# Editing a minibinder against SFRICE_012726

The binder covers a surface of SFRICE_012726, a protein from Ditrysia, where a helical stretch bearing isoleucine, leucine, arginine and tryptophan meets a loop bearing serine, isoleucine and another arginine. The binder itself is a helical miniprotein of 84 residues.

Target sequence: MTEPELVEDFFGVYLLYCTNPKYKGRTYVGYTRDPNRRIMQHNKGIWAGGAHRTNNKGPWKMVVIVHGFPNNISALRFEWAWQNPTNSIRLQHLNLKKIPRKESEFKFKLRILSEMLRVGPWCRLPLIIRWLEPEYREEFPKQNIVSNYSFERHY

Starting binder sequence: MKLFIKLDEESIKALAKIFKKKSKEDISFNELAKEIFFKILDLSDESASVEEIEKAFIKIMKLVYGDDLDVEKIKKKFKKFFDI

Modelled complex:
Amino acid sequence: MTEPELVEDFFGVYLLYCTNPKYKGRTYVGYTRDPNRRIMQHNKGIWAGGAHRTNNKGPWKMVVIVHGFPNNISALRFEWAWQNPTNSIRLQHLNLKKIPRKESEFKFKLRILSEMLRVGPWCRLPLIIRWLEPEYREEFPKQNIVSNYSFERHY
Amino acid sequence: MKLFIKLDEESIKALAKIFKKKSKEDISFNELAKEIFFKILDLSDESASVEEIEKAFIKIMKLVYGDDLDVEKIKKKFKKFFDI
Repeated sequence: MTEPELVEDFFGVYLLYCTNPKYKGRTYVGYTRDPNRRIMQHNKGIWAGGAHRTNNKGPWKMVVIVHGFPNNISALRFEWAWQNPTNSIRLQHLNLKKIPRKESEFKFKLRILSEMLRVGPWCRLPLIIRWLEPEYREEFPKQNIVSNYSFERHY
Repeated sequence: MKLFIKLDEESIKALAKIFKKKSKEDISFNELAKEIFFKILDLSDESASVEEIEKAFIKIMKLVYGDDLDVEKIKKKFKKFFDI
């Protein structure tokens, strides 16, 4: 028996939602190996290691995180594609553009996520979709009941 | 059908031309380095190793900013993208 593995490889790609009334509904897609540390950094600001786009606009909520990627390369590709759906070689064929006046930035980000989970290579990965703020799940694109169950486990 | 690029000399030179042009715009060194890294990641297929990606990143950075760029500084920035 080899020595037990002590390292758990967590690679997570997350979506933030801004709850500050002045900036309500702004979003941020990021990558982390430690989501608890990362949300604290975003809400404390750039001095604590946060991001420029989230700085001084908090509070932010981490509403959903996708994990189960085999390595950091896989997760980073997912993060970038989620941030850049029109430029991603894996997504550009879908022509994912925000629907003016009918679709919020947040709803659009969730629609992008929904489509990414159906596209290779990600549709073949055992990704786990973890909703950290359940009330925000209501804006995720609805599918038949079977699709929703697959989404929670197999996406 | 999607056509991923090889991280070979010809593809590296083509990408470097694009980013050298962009380096003359109002974009910081750190932001352009990030764009280069993620473009390599996006265009390469899933079989590309970390070492192949790093080599491509270093080559493009040198072609964009000049051969006198400190290689160890570039490697350190590359590792930050991976949170290593």

All structures and effects here come from a predictive model, and real binding may differ. Each mutant is made from, and compared with, the best design so far, called the incumbent. Edits always refer to the binder.

## 1. E46W, D83W and I84N

Binder loop residue Glu46 forms a salt bridge with target Arg90 and rests on target Pro121, while the binder's terminal Asp83 and Ile84 make little contact. The predicted effect is strongly negative. Trp46 keeps only the proline contact, and Trp83 and Asn84 reach target Arg33 and Tyr31. Losing the salt bridge, along with binder Ser44's backbone hydrogen bond to that arginine, probably outweighs these gains.

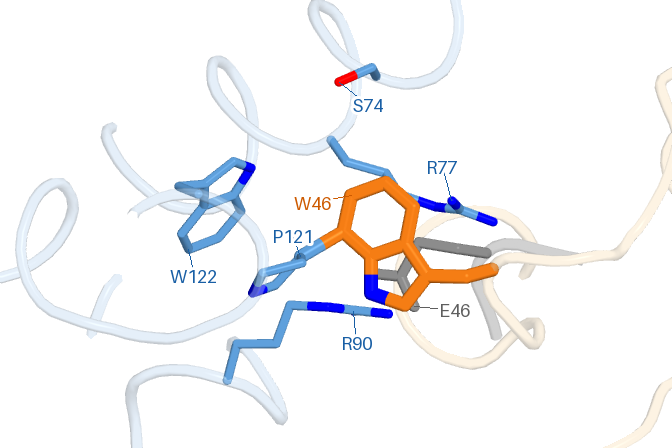
E46W near target Arg77, Arg90 and Pro121, with the old side chain gray, the new one orange and target residues blue. Throughout, dashed lines are the polar contacts of just the one model drawn; a bond that most other predictions lack is treated as absent in the text.

## 2. L41D and D83E

Leu41, in binder helix 2, nestles against target Ile73, Leu76 and Arg77; binder Asp83 is peripheral. This mutant has a strongly negative predicted effect and cannot be placed reliably on the target. Burying a carboxylate among nonpolar side chains is a likely cause.

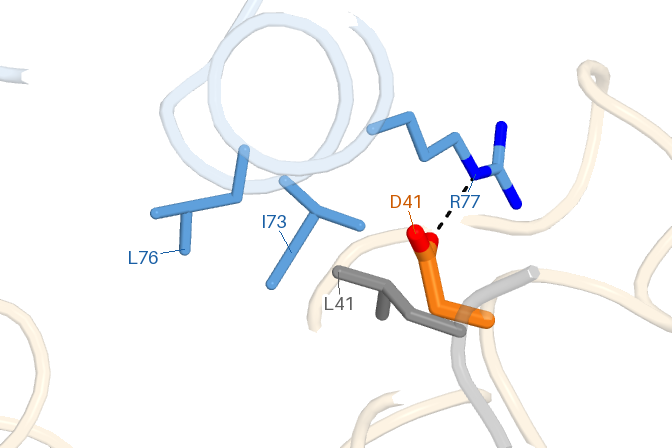
L41D beside target Ile73, Leu76 and Arg77.

## 3. K2N and D67E

In the binder's loops, Lys2 leans on target Ile89 and Asp67 has no lasting contact. The predicted effect is positive, making this the incumbent. Asn2 keeps the packing and adds a hydrogen bond to target Gln92, which may help, although the noncontacting Glu67 could also contribute.

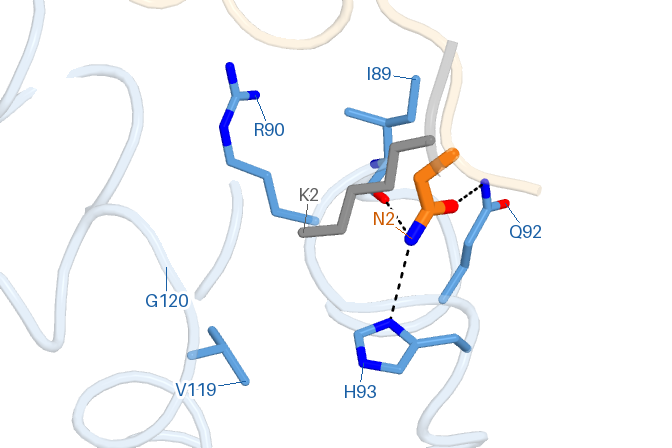
K2N near target Ile89 and Gln92.

## 4. N2S and F38K

Binder Asn2 touches target Ile89 and Gln92, and Phe38, in binder helix 2, covers target Leu76 and Trp80. Here the predicted effect is negative. Ser2 disengages, while Lys38 keeps the tryptophan contact but trades the leucine for a salt bridge to target Glu79. That charge pair may not repay the lost packing.

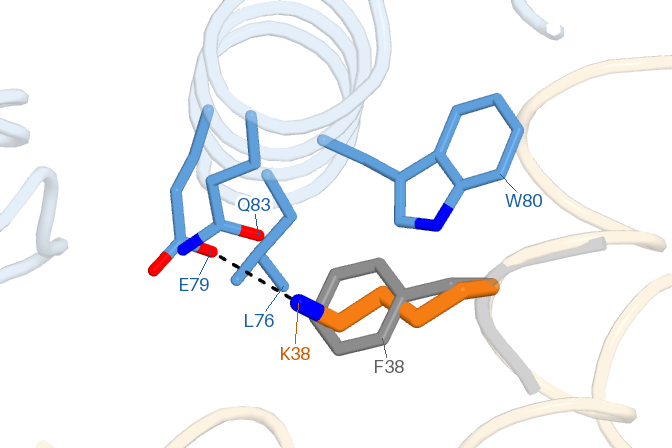
F38K among target Leu76, Glu79 and Trp80.

## 5. N2E, F81I and F82I

Besides Asn2, this mutant changes binder helix 4, where Phe81 grazes target Leu76 and Phe82 lies across target Asn72, Ile73 and Leu76. The predicted effect is about neutral, so the incumbent stays. Glu2 and Ile81 make no stable contact, and Ile82 retains only the leucine. Neither ring, nor the bond to target Gln92, seems essential.

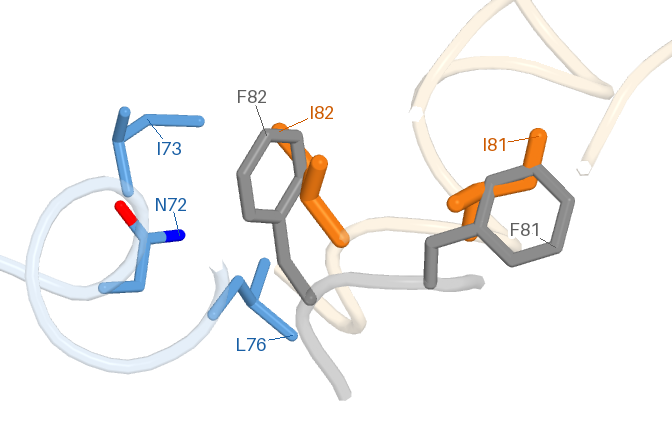
F82I and F81I near target Asn72, Ile73 and Leu76.

## 6. L41R, D42S and V50P

Binder Leu41 and Val50 both touch target Ile73. Binder Asp42, in helix 2, sits against target Trp80, hydrogen-bonds to the target's Ser88–Arg90 loop and pairs with its arginine. The predicted effect is strongly negative, with no dependable bound structure. A buried charge, a lost salt bridge and a proline in helix 3 are all plausible causes.

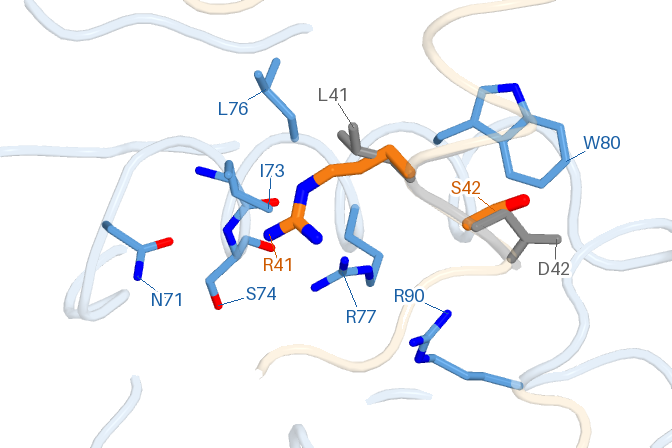
D42S and L41R, overlaid on the earlier pose, near target Ile73, Leu76, Trp80 and Arg90.

## 7. F4W and S44E

In the binder's loops, Phe4 rests on target Ile89 and Arg90, and Ser44 hydrogen-bonds to target Arg77 and Arg90. A large negative effect is predicted. Trp4 loses steady contact and Glu44 only brushes the arginines, suggesting that these larger side chains fit poorly, despite glutamate's complementary charge.

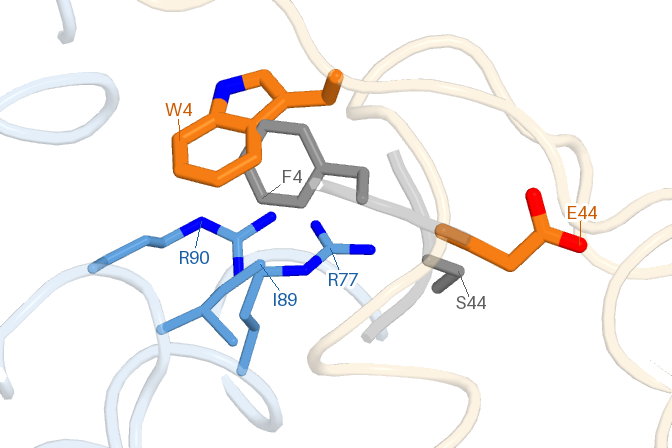
S44E and F4W near target Arg77, Ile89 and Arg90.

## 8. F81Y and F82L

Binder Phe81 skims target Leu76, while binder Phe82 spans target Asn72, Ile73 and Leu76. The predicted effect is positive, and both edits carry forward. Tyr81 remains marginal; Leu82 touches target Ile73 and hydrogen-bonds through its backbone to target Asn72. Leucine may seat the helix end better, or tyrosine may suit a partly exposed site.

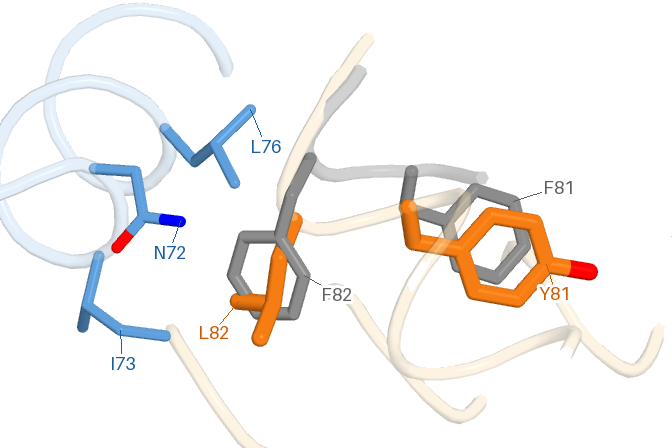
F82L and F81Y beside target Asn72, Ile73 and Leu76.

## 9. S44Y and I84V

Binder Ser44 links target Arg77 and Arg90, whereas binder Ile84 has no regular partner. Together the edits have a negative predicted effect. Tyr44 holds both arginines through its backbone, and Val84 grazes target Tyr31. Binder Phe4 and Ile53 lose their packing, perhaps because the bulky ring shifts the binder.

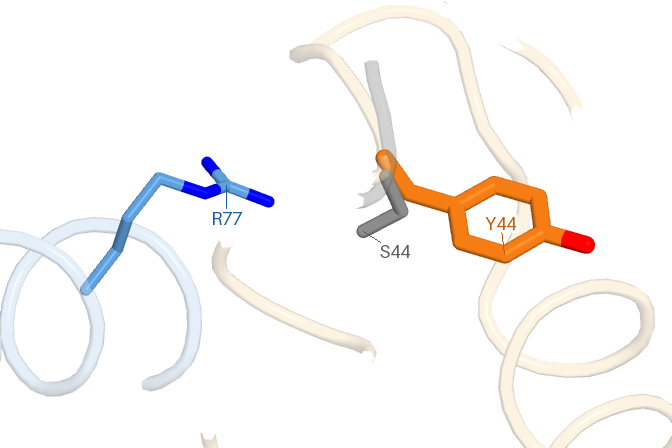
S44Y beside target Arg77.

## 10. F4L, I53M and L82H

Binder Phe4 covers target Ile89 and Arg90; binder Ile53, in helix 3, and Leu82 both meet target Ile73. The predicted effect is strongly negative. Met53 and His82 keep that contact, and His82 adds a hydrogen bond to target Asn72. However, Leu4 misses target Arg90 and binder Phe38 leaves target Leu76, so lost packing may dominate.

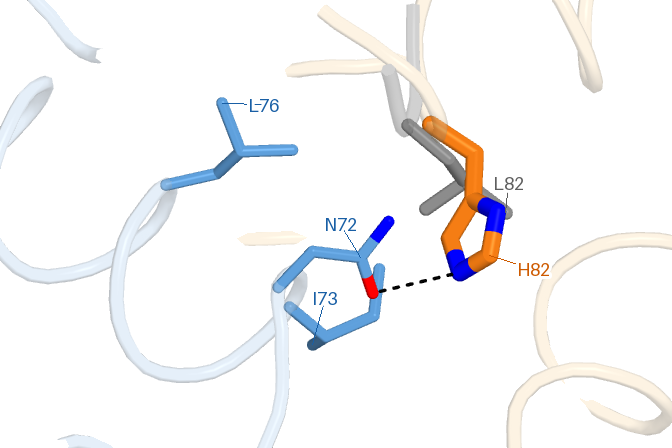
L82H near target Asn72, Ile73 and Leu76.

## 11. L3Y and K39N

Binder loop residue Leu3 only brushes target Ile89, and Lys39, in binder helix 2, skims target Trp80 and Asn87. The predicted effect is strongly negative, and no reliable docking emerges. Such slight contacts do not explain the result.

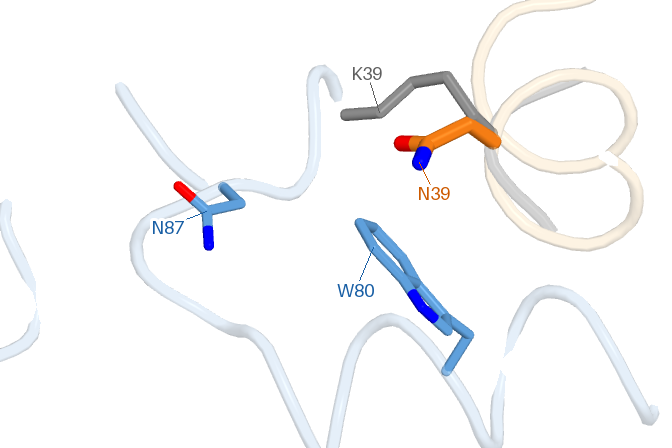
K39N, overlaid on the earlier pose, near target Trp80 and Asn87.

## 12. L3E, V50Q and I84G

Binder Leu3 and Ile84 make little contact, while binder Val50 rests on target Ile73. With a positive predicted effect, this mutant becomes the incumbent. The new residues only graze the target, but binder Asn2 regains its hydrogen bond to target Gln92, and binder Leu82's backbone gains one to target Tyr31. The benefit may therefore be indirect.

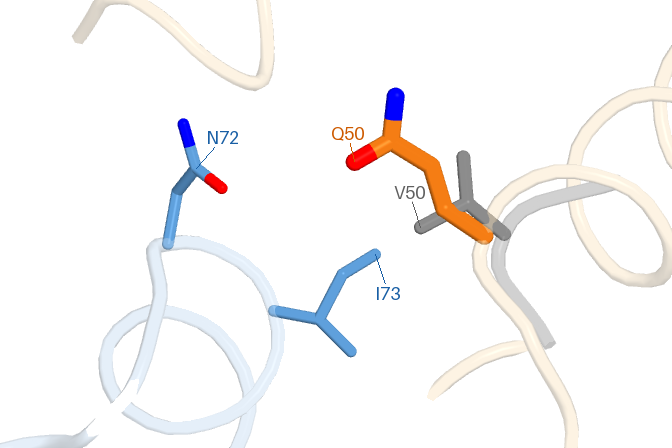
V50Q near target Asn72 and Ile73.

## 13. L41Y and D45E

Binder Leu41 lies against target Ile73, Leu76 and Arg77, and binder loop residue Asp45 bonds to that arginine through its backbone. The model predicts a large negative effect. Glu45 preserves the bond, but Tyr41 stops packing against the arginine, and binder Ser44 releases target Arg90. Tyrosine may be too large here.

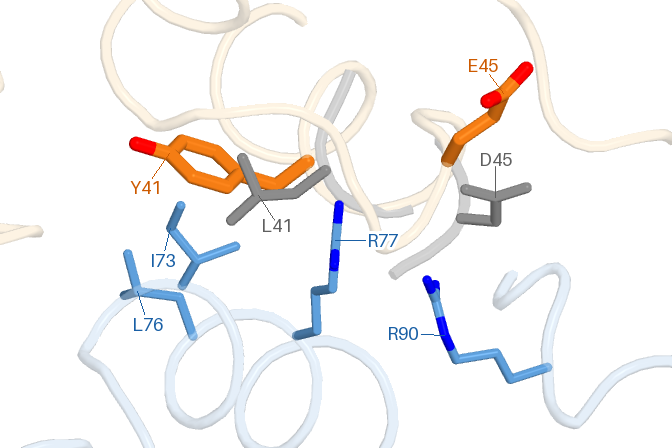
L41Y and D45E among target Ile73, Leu76, Arg77 and Arg90.

## 14. E3Q, F37L and D42Y

Binder Glu3 is peripheral; in binder helix 2, Phe37 touches target Leu76 and Asp42 grips the target loop. The predicted effect is strongly negative. Gln3 stays marginal, Leu37 loses contact and Tyr42 keeps only target Trp80. Losing aspartate's salt bridge and hydrogen bonds probably compounds the reduced packing.

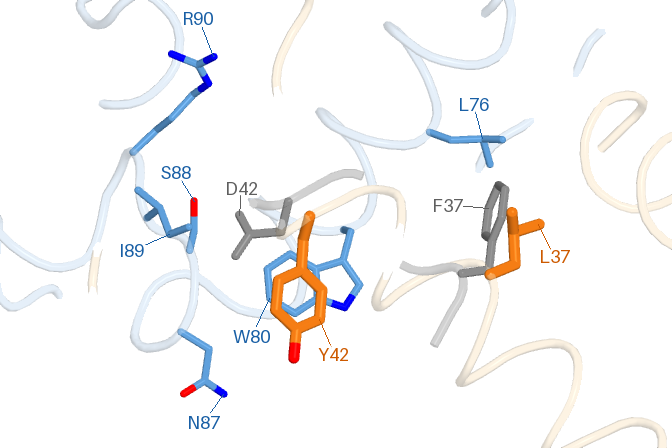
D42Y and F37L near target Leu76, Trp80, Ile89 and Arg90.

## 15. K39L and E46R

Binder Lys39 grazes target Trp80, and binder Glu46 pairs with target Arg90. These edits have a strongly negative predicted effect, leaving the binder's placement uncertain. Repulsion between Arg46 and the target's arginines is plausible, although both mutants that replace Lys39 lose a reliable pose, so that edit may matter too.

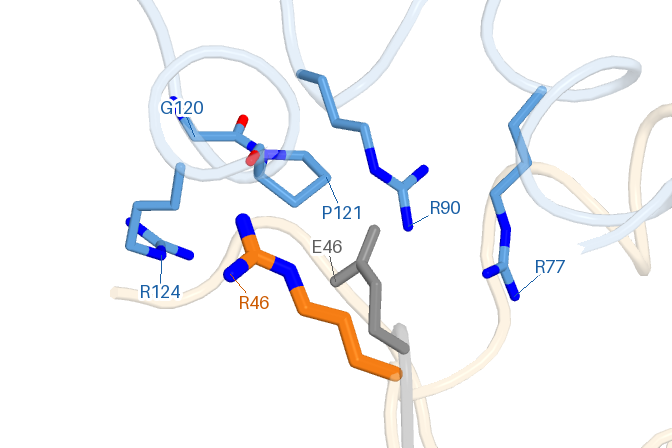
E46R, overlaid on the earlier pose, near target Arg77, Arg90 and Arg124.

## 16. F4Y and D42E

Binder Phe4 and Asp42 both engage target Ile89 and Arg90. The predicted effect is negative. Glu42 reproduces aspartate's interactions and Tyr4 adds a hydrogen bond to target Arg90, so the contacts leave the decline unexplained.

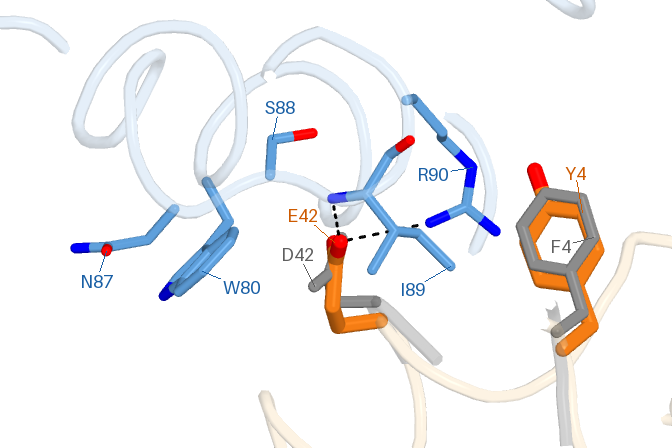
D42E and F4Y near target Trp80, Ser88, Ile89 and Arg90.

## The final design and what the target wants

Mutant 12 is the overall best, with a large positive predicted effect relative to the start. It carries K2N, L3E, V50Q, D67E, F81Y, F82L and I84G.

Final binder sequence: MNEFIKLDEESIKALAKIFKKKSKEDISFNELAKEIFFKILDLSDESASQEEIEKAFIKIMKLVYGEDLDVEKIKKKFKKYLDG

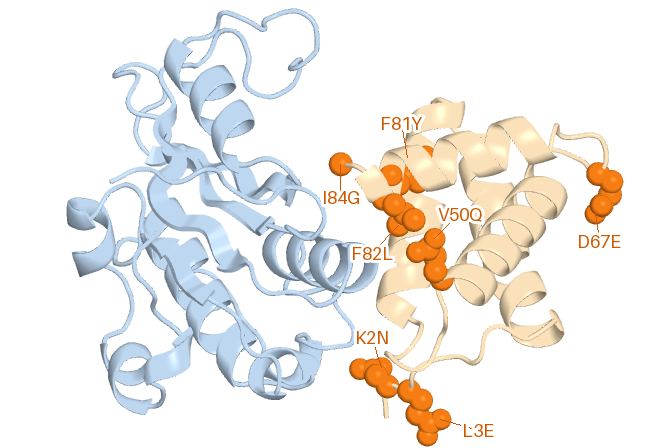
The final complex, with the target pale blue, the binder pale orange and side chains that differ from the start as orange spheres.

The predictions favor a nonpolar face on binder helix 2: Phe37, Phe38 and Leu41 over target Ile73, Leu76 and Trp80. Beside it, they favor acidic binder residues, Asp42 and Glu46, paired with target Arg90, a small binder Ser44 bonding to target Arg77 and Arg90, and binder Phe4 covering the target loop.

The predicted gains come around this core, with polar residues at binder positions 2, 3 and 50 and leucine at 82. Because edits always come in groups, individual preferences remain inferences. On the binder, the predictions argue against charge or extra bulk at 41, large side chains at 44, losing either key acid, and replacing Phe4 or Lys39.